# Substitutions in a minibinder for deoxyribose-phosphate aldolase

The target is deoxyribose-phosphate aldolase from *Corynebacterium*.

Target sequence: MVLTPTRVDIPAALAQARSTGEKVVLPAGWVQPTEGLYDGATVIAAVAYPTGTSHSLIKATEARFAVQCGASEILLALDASATEENALIADIMAVREAVSEQVPVWLHEGFAGQVPQHVQDLTGARVLHVAGVGGLL

Starting binder: SRERLERLARIFTRMLERLAKKHGASGKVDAKDPRFKLLLNFMGEAFSEVLSPEQREVLEEFIEDIKENAGRITYEELIDRFKELVRELEELNN

A model of the two together, with the target as the first chain:
């Protein structure tokens, strides 16, 4: 199970994550570059949330900075209108290449029907079941 | 450019390694596998944006050769041939 706090509730969510082993999903822009802030917790940065419509280079840069700031995993939002498989692979692989192989790259569960299993297999991205991000949705 | 070629080479190496891991490195390439078909199609599209006409010709020959020999080569051999392709493309940059 993953925690999706509002901004005010982040400290409480981090404390709970340290205690229970649950992961915390934050919009990537909320991941702060404060040394040691996330120690003992796993933070998943939601990149391009919620629309997934930013350019792949911007997604890649956002993911890289989030990891540099202490996020351990990435949750990638895809453009719901992008259905061509080469475009989906290119978008996912831009983010995959921008971060270490050790960093999981997740897809929001709302994209499970958009991204066929063979695209997930080829890119290594996997679906994460999340009710929303930042306490929204 | 040389950096764009290197980036694509890393991306496709990672995808090939995932395919090899899924089927076993000593497994024969399955020409009907949608992952294999998609990988080759994406390779043709992605590399063509960064290659010269001479380099595109080399890539097209590689893709055709792999399609013709699917079923006869292993995933390990496919990866080795891809690495040879990258070296050949890099040589043509100069």
């Amino acid at each position: 199970m993953v925690l999706t706090p509002t901004r005010v509730d982040i400290p409480a969510a981090l404390a709970q994550a340290r205690s229970t082993g649950e992961k915390v999903v934050l919009p990537a822009g909320w991941v702060q570059p404060t040394e040691g802030l996330y120690d003992g917790a796993t933070v998943i940065a939601a990149v391009a949330y919620p629309t997934g419509t930013s350019h792949s280079l911007i997604k890649a840069t956002e993911a890289r900075f989030a990891v540099q700031c202490g996020a351990s995993e990435i949750l990638l939002a895809l453009d719901a209108s992008a259905t061509e498989e080469n475009a989906l692979i290119a978008d996912i692989m831009a983010v995959r290449e921008a971060v270490s192989e050790q960093v999981p790259v997740w897809l929001h569960e709302g994209f499970a029907g958009q991204v066929p299993q063979h695209v997930q297999d080829l890119t290594g991205a996997r679906v994460l079941h999340v009710a929303g991000v930042g306490g929204l949705l | 450019s040389r950096e764009r070629l290197e980036r694509l080479a890393r991306i496709f190496t990672r995808m090939l390694e995932r395919l090899a891991k899924k089927h076993g490195a000593s497994g024969k390439v399955d020409a009907k596998d949608p992952r294999f078909k998609l990988l080759l199609n994406f390779m043709g599209e992605a590399f063509s944006e960064v290659l010269s006409p001479e380099q595109r010709e080399v890539l097209e020959e590689f893709i055709e050769d792999i399609k013709e020999n699917a079923g006869r080569i292993t995933y390990e051999e496919l990866i080795d041939r891809f690495k040879e392709l990258v070296r050949e493309l890099e040589e043509l940059n100069n």

All structures and binding changes here are computed predictions, not experimental observations.

## Contacts along the first two helices

Are alanine in place of Pro34 and isoleucine in place of Leu38 likely to make the binder stickier than the parent sequence, meaning the best design so far? In helix 2, Pro34 rests on target His118, and Leu38 on target Glu85, Ile89 and Leu122.

No, likely much less sticky. The model cannot place this variant reliably, so contacts offer no explanation, and neither substitution can be singled out.

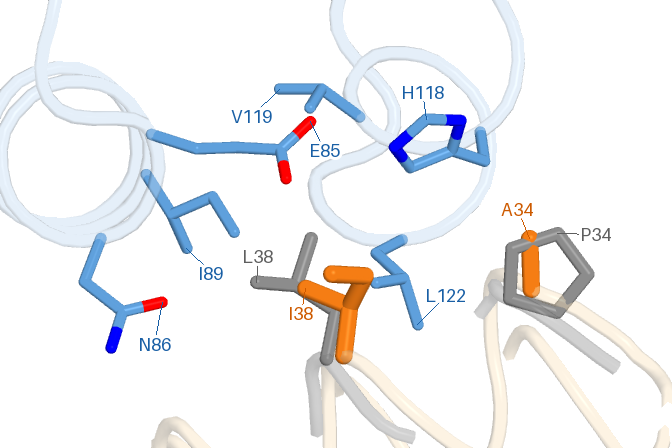
Isoleucine replaces Leu38 and alanine replaces Pro34 near target Glu85, Ile89, His118 and Leu122, with old side chains gray, new ones orange and target residues blue. These views use one predicted model apiece and draw its polar contacts as dashes; the text counts only contacts that most of the models share.

Does phenylalanine in place of Ile11, which lies in helix 1 against target Met93 and Glu97, leave the target more firmly bound?

No, far less firmly, by prediction. No trustworthy bound arrangement emerges, and the cause is unclear.

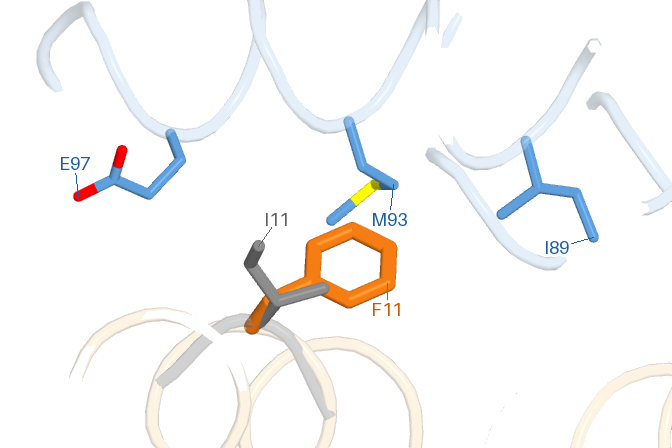
Phenylalanine replaces Ile11, overlaid on the earlier design's pose near target Met93 and Glu97.

What is the call on glutamine in place of Ala46, a helix 2 residue without steady target contact: keep, cut or indifferent?

Keep; predicted binding improves, and this becomes the parent sequence. The longer side chain just grazes target Ala90, which hardly explains the gain.

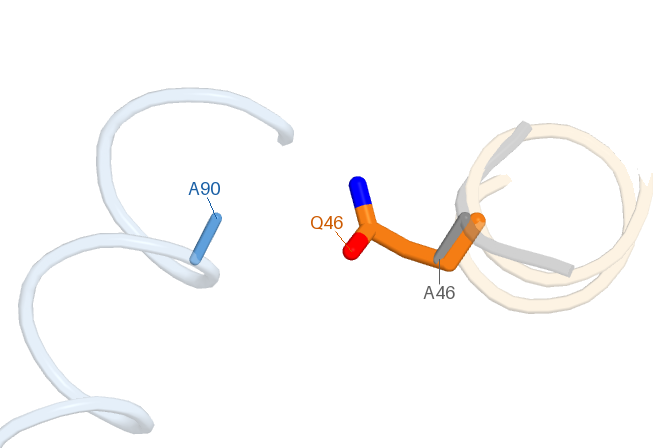
Glutamine replaces Ala46 near target Ala90.

How does leucine in place of Met15, which sits in helix 1 against target Met93 and Leu122, compare with the parent sequence?

It probably underperforms by a wide margin. Leucine touches the same residues and binder Arg35 gains contact with target Leu122, but binder Arg18 loses its hydrogen bond to the Leu122 backbone and binder Lys22 its salt bridge to target Asp121. A branched side chain may seat the helix differently from flexible methionine.

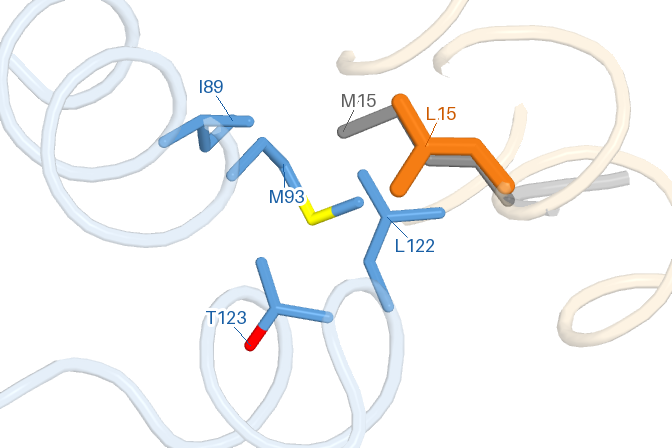
Leucine replaces Met15 near target Met93 and Leu122.

## Around target His118 and Leu122

Is alanine in place of both Arg35 and Glu57 deleterious? Arg35, in helix 2, leans on target His118 and Asp121 and forms a salt bridge with the latter. Glu57, in helix 3, has no lasting target contact.

No, the pair is predicted to be advantageous and is carried forward. Ala35 meets target His118 and Leu122, binder Leu38 now reaches His118, and Ala57 makes no steady contact. Closer packing may outweigh the lost salt bridge, though the trial does not separate the substitutions.

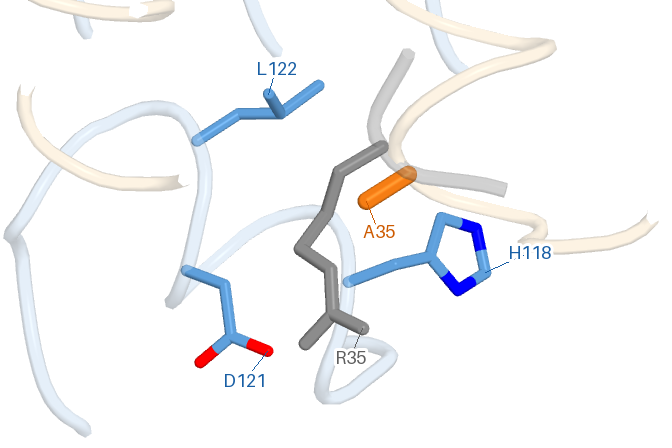
Alanine replaces Arg35 near target His118, Asp121 and Leu122.

Should valine in place of Arg18, with serine in place of Pro34, be considered a downgrade? Pro34 touches target His118. Arg18, in helix 1, pairs with target Glu101, hydrogen-bonds to the backbone of Leu122 and Thr123, and lies against Thr123 and Gly124, close to the similarly charged Arg96.

Yes, a large predicted downgrade. Ser34 still touches His118 and Val18 still meets Thr123 and Gly124, but valine cannot make arginine's polar links. Binder Arg14 also trades its Glu101 salt bridge for contact with Arg96. These losses plausibly matter, although serine may contribute.

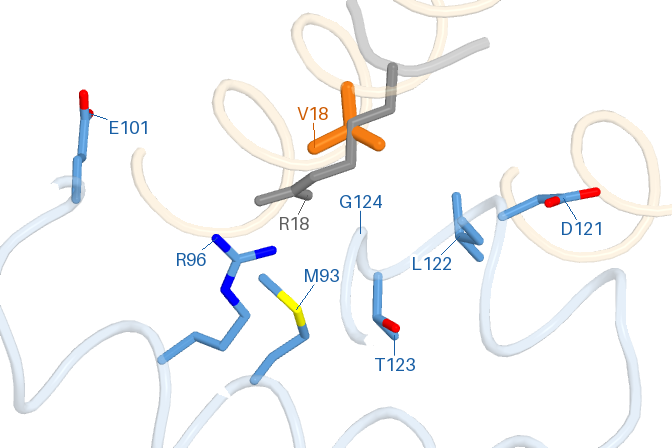
Valine replaces Arg18 near target Glu101, Leu122, Thr123 and Gly124.

## From target Glu97 to Glu85

Are glycine in place of Arg7, glutamate in place of Arg10 and phenylalanine in place of Ile11 likely to make the binder stickier? Both helix 1 arginines form salt bridges with target Glu97, while Ile11 touches Met93 and Glu97.

No, likely less sticky. Phe11 keeps both contacts this time, but Gly7 and Glu10 hold onto nothing. Replacing positive charge with negative near Glu97 may hurt, as may glycine's tendency to loosen helices.

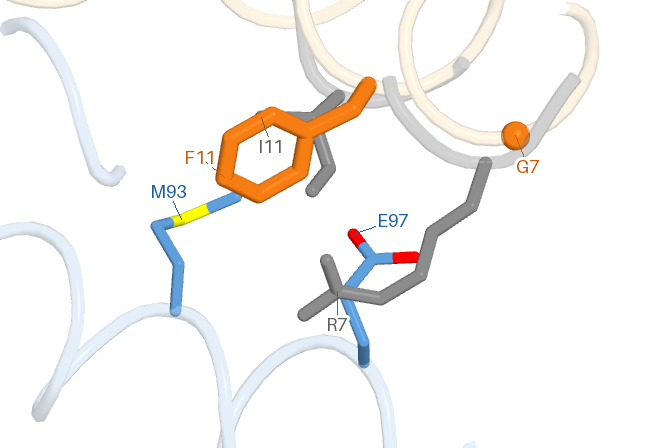
Phenylalanine replaces Ile11 and glycine replaces Arg7 near target Met93 and Glu97.

Is the target held more firmly with glutamine in place of both Arg10 and Phe42, and aspartate in place of Glu45? Arg10 pairs with target Glu97. In helix 2, Phe42 covers target Asn86, Ile89 and Ala90, while Glu45 hydrogen-bonds to Asn86 near the negative target Glu84.

No, less firmly, the model predicts. Gln10 and Asp45 make no stable contact. Gln42 hydrogen-bonds to Asn86 and touches Ile89 but leaves Ala90. Losing the ring's nonpolar cover is one possible cause among several.

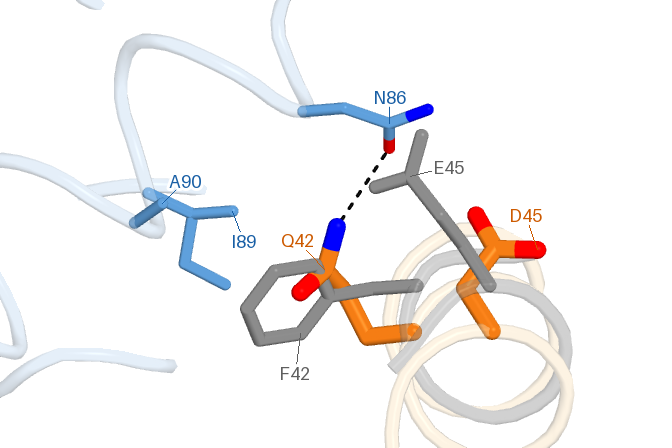
Glutamine replaces Phe42 and aspartate replaces Glu45 near target Asn86, Ile89 and Ala90.

Keep, cut or indifferent: serine in place of Leu38, aspartate in place of Glu45 and glutamate in place of Asp80? Leu38 touches target Glu85, Ile89, His118 and Leu122, and Glu45 bonds to Asn86. Asp80, in helix 4, has no steady target contact.

Keep; computed binding improves, and all three enter the parent sequence. Ser38 hydrogen-bonds to Glu85 and His118, suggesting that a hydroxyl suits these polar neighbors. Asp45 rests on Asn86 without the hydrogen bond, but is no longer close to the like charge of Glu84. Glu80 makes no contact, and individual contributions remain unresolved.

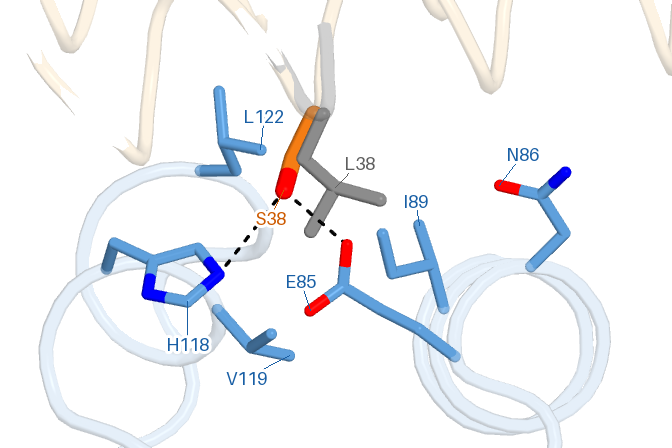
Serine replaces Leu38 near target Glu85, Ile89, His118 and Leu122.

## Helix 3 and the patch around target Ile89

How does valine in place of Ile63, a helix 3 residue that does not engage the target, affect the binder?

It probably matches the parent sequence, which is retained. Valine makes no contact either, and the fold presumably tolerates one carbon fewer.

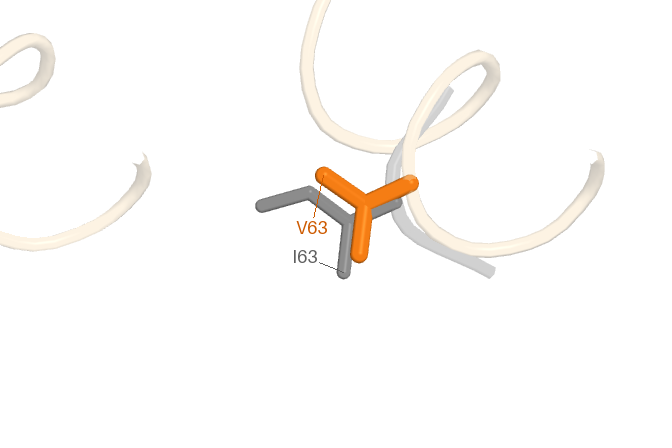
Valine replaces Ile63, with no target residue near enough to draw.

Are phenylalanine in place of Ile11 and tryptophan in place of Phe42 deleterious? Ile11 meets target Met93 and Glu97, and Phe42 meets Asn86, Ile89 and Ala90.

No, they are predicted to be about neutral and are not adopted. Both keep those contacts, with Phe11 adding target Ala94 and Trp42 a hydrogen bond to the Asn86 backbone. Binder Arg14 takes over the pairing with Glu97 from Arg7 and Arg10, while binder Ser38 loses its bond to His118. Gains and losses may cancel, and the effect of Phe11 seems to depend on the surrounding sequence.

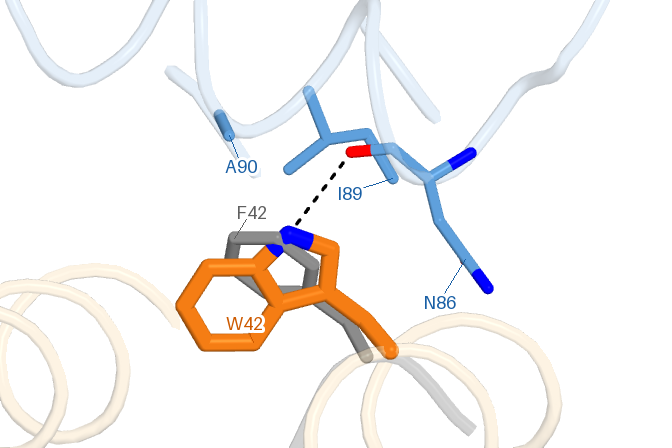
Tryptophan replaces Phe42 near target Asn86, Ile89 and Ala90.

Is a variant with alanine in place of Lys22, glutamine in place of Asn41 and asparagine in place of Phe42 a downgrade? Lys22, in helix 1, forms a salt bridge with target Asp121. Asn41 only brushes target Asn86, beside the patch under Phe42.

Yes, a severe one in the model. Ala22 loses Asp121, Gln41 still only brushes Asn86, and Asn42 keeps Asn86 and Ile89 but not Ala90. Giving up both a charge pair and aromatic packing is the likely cost.

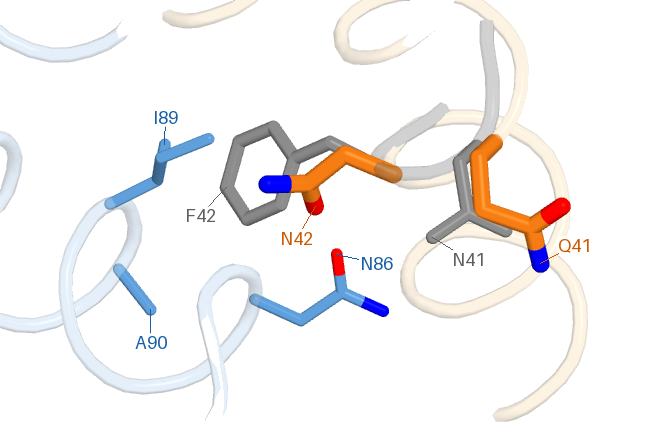
Asparagine replaces Phe42 and glutamine replaces Asn41 near target Asn86, Ile89 and Ala90.

## Along helix 1

Are phenylalanine in place of Met15, methionine in place of Leu19 and tyrosine in place of Lys22 likely to make the binder stickier? Met15 touches target Met93 and Leu122, Leu19 touches Leu122, and Lys22 pairs with Asp121.

No, likely less sticky. Phe15 adds target Ile89 and Thr123, and Met19 keeps Leu122, but Tyr22 finds no partner. Binder Ile11 leaves Met93 and binder Ala35 leaves Leu122. The ring at position 15 may displace neighboring packing, compounding the lost salt bridge.

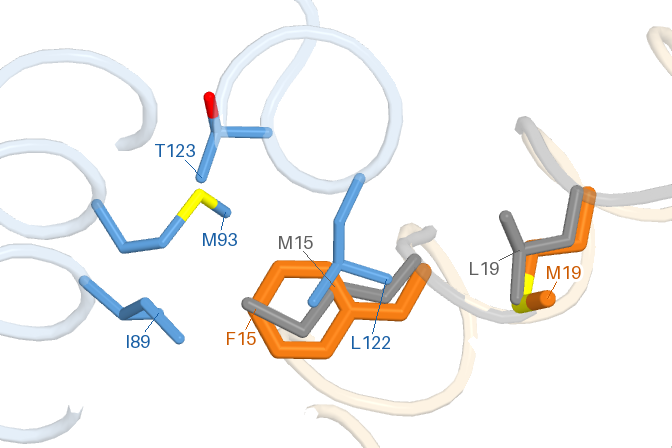
Phenylalanine replaces Met15 and methionine replaces Leu19 near target Ile89, Met93, Leu122 and Thr123.

Do glycine in place of Arg14, asparagine in place of Leu19 and valine in place of Leu39 hold the target more firmly? Arg14 now only skims target Glu97 and Glu101, while both leucines press on target Leu122.

No, the expected hold is far weaker. No dependable complex is modelled, so any reason is tentative: the substitutions may strip nonpolar cover from Leu122 and destabilize helix 1.

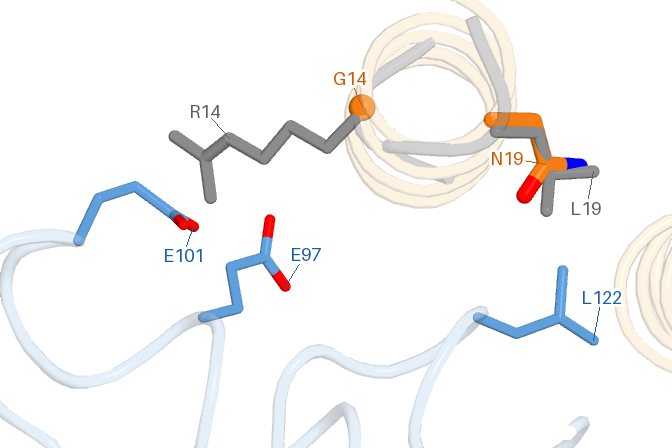
Asparagine replaces Leu19 and glycine replaces Arg14, overlaid on the earlier design's pose near target Glu97, Glu101 and Leu122.

What is the call on glutamate in place of Arg14, tryptophan in place of Arg18 and methionine in place of Phe42? Arg14 lies by target Glu97 and Glu101, Arg18 bonds to Glu101 and the Leu122 backbone, and Phe42 covers Asn86, Ile89 and Ala90.

Cut; predicted binding worsens sharply. The binder's placement is uncertain, but removing two positive charges and adding a negative one beside target glutamates could be responsible.

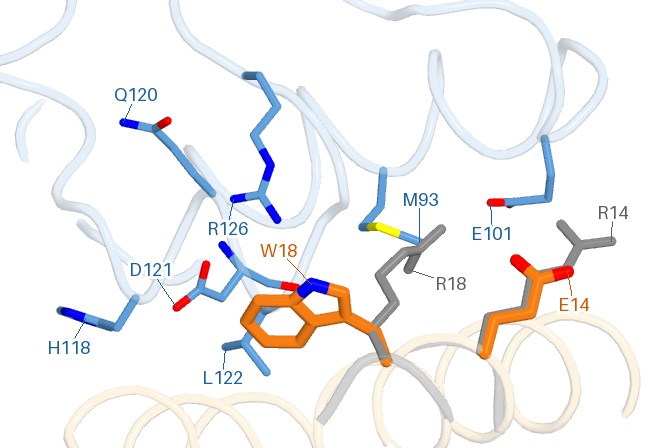
Tryptophan replaces Arg18 and glutamate replaces Arg14, overlaid on the earlier design's pose near target Met93, Glu101 and Leu122.

How do aspartate in place of Thr13 and glutamate in place of Ala20, both without lasting target contact, compare with the parent sequence?

They probably match it and are not carried forward. Neither new residue engages the target, which may be why their charges are tolerated.

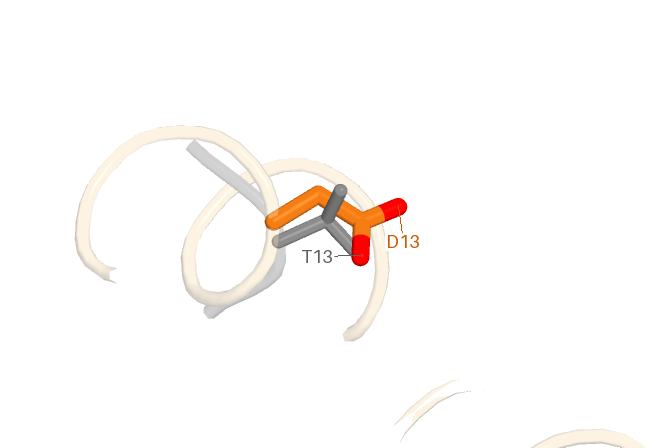
Aspartate replaces Thr13, with no target residue within drawing range.

Are valine in place of Leu8 and glutamate in place of Arg14 deleterious? Leu8 has no steady target contact, and Arg14 lightly touches target Glu97 and Glu101.

Yes, strongly so by prediction, with no credible binding geometry to inspect. Glu14 may repel the target glutamates, or Val8 may disturb the binder's own fold.

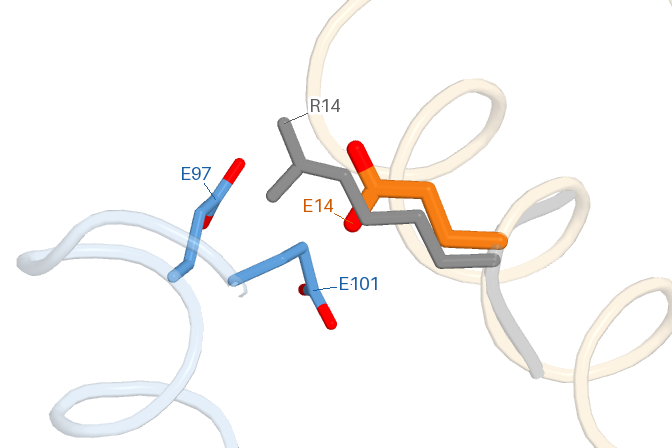
Glutamate replaces Arg14, overlaid on the earlier design's pose near target Glu97 and Glu101.

## What this target wants

The best design carries Ala35, Ser38, Asp45, Gln46, Ala57 and Glu80. It is predicted to bind far better than the starting binder, with a confidently modelled interface.

Final binder: SRERLERLARIFTRMLERLAKKHGASGKVDAKDPAFKSLLNFMGDQFSEVLSPEQRAVLEEFIEDIKENAGRITYEELIERFKELVRELEELNN

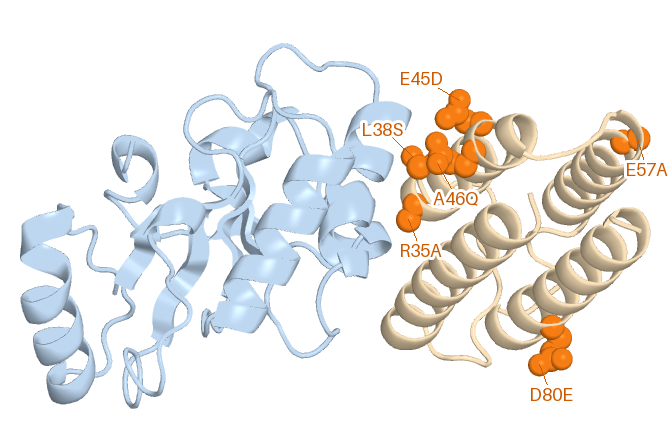
The final complex shows the target in pale blue, the binder in pale orange and side chains changed from the start as orange spheres.

The predictions favor a nonpolar center, with binder Ile11 and Met15 on target Met93, and binder Met15, Leu19, Ala35 and Leu39 around target Leu122. Binder position 42 appears to suit an aromatic ring over target Asn86, Ile89 and Ala90.

Around that center, they favor positive side chains facing target acids: Arg7 and Arg10 at Glu97, Arg18 at Glu101 and Lys22 at Asp121. Arg18 also bonds to the target backbone. Along helix 2, the preferred design keeps Pro34 against target His118, has a small hydrogen-bonding serine at 38 reaching target Glu85 and His118, and places Asp45 by Asn86 and Gln46 by Ala90.

The predictions argue against leucine at binder position 15 and advise caution with phenylalanine at 11. Less directly, since these were tried only in combinations, they discourage acidic residues at 10 or 14, polar amides at 19 or 42, and the removal of Arg14, Arg18 or Lys22.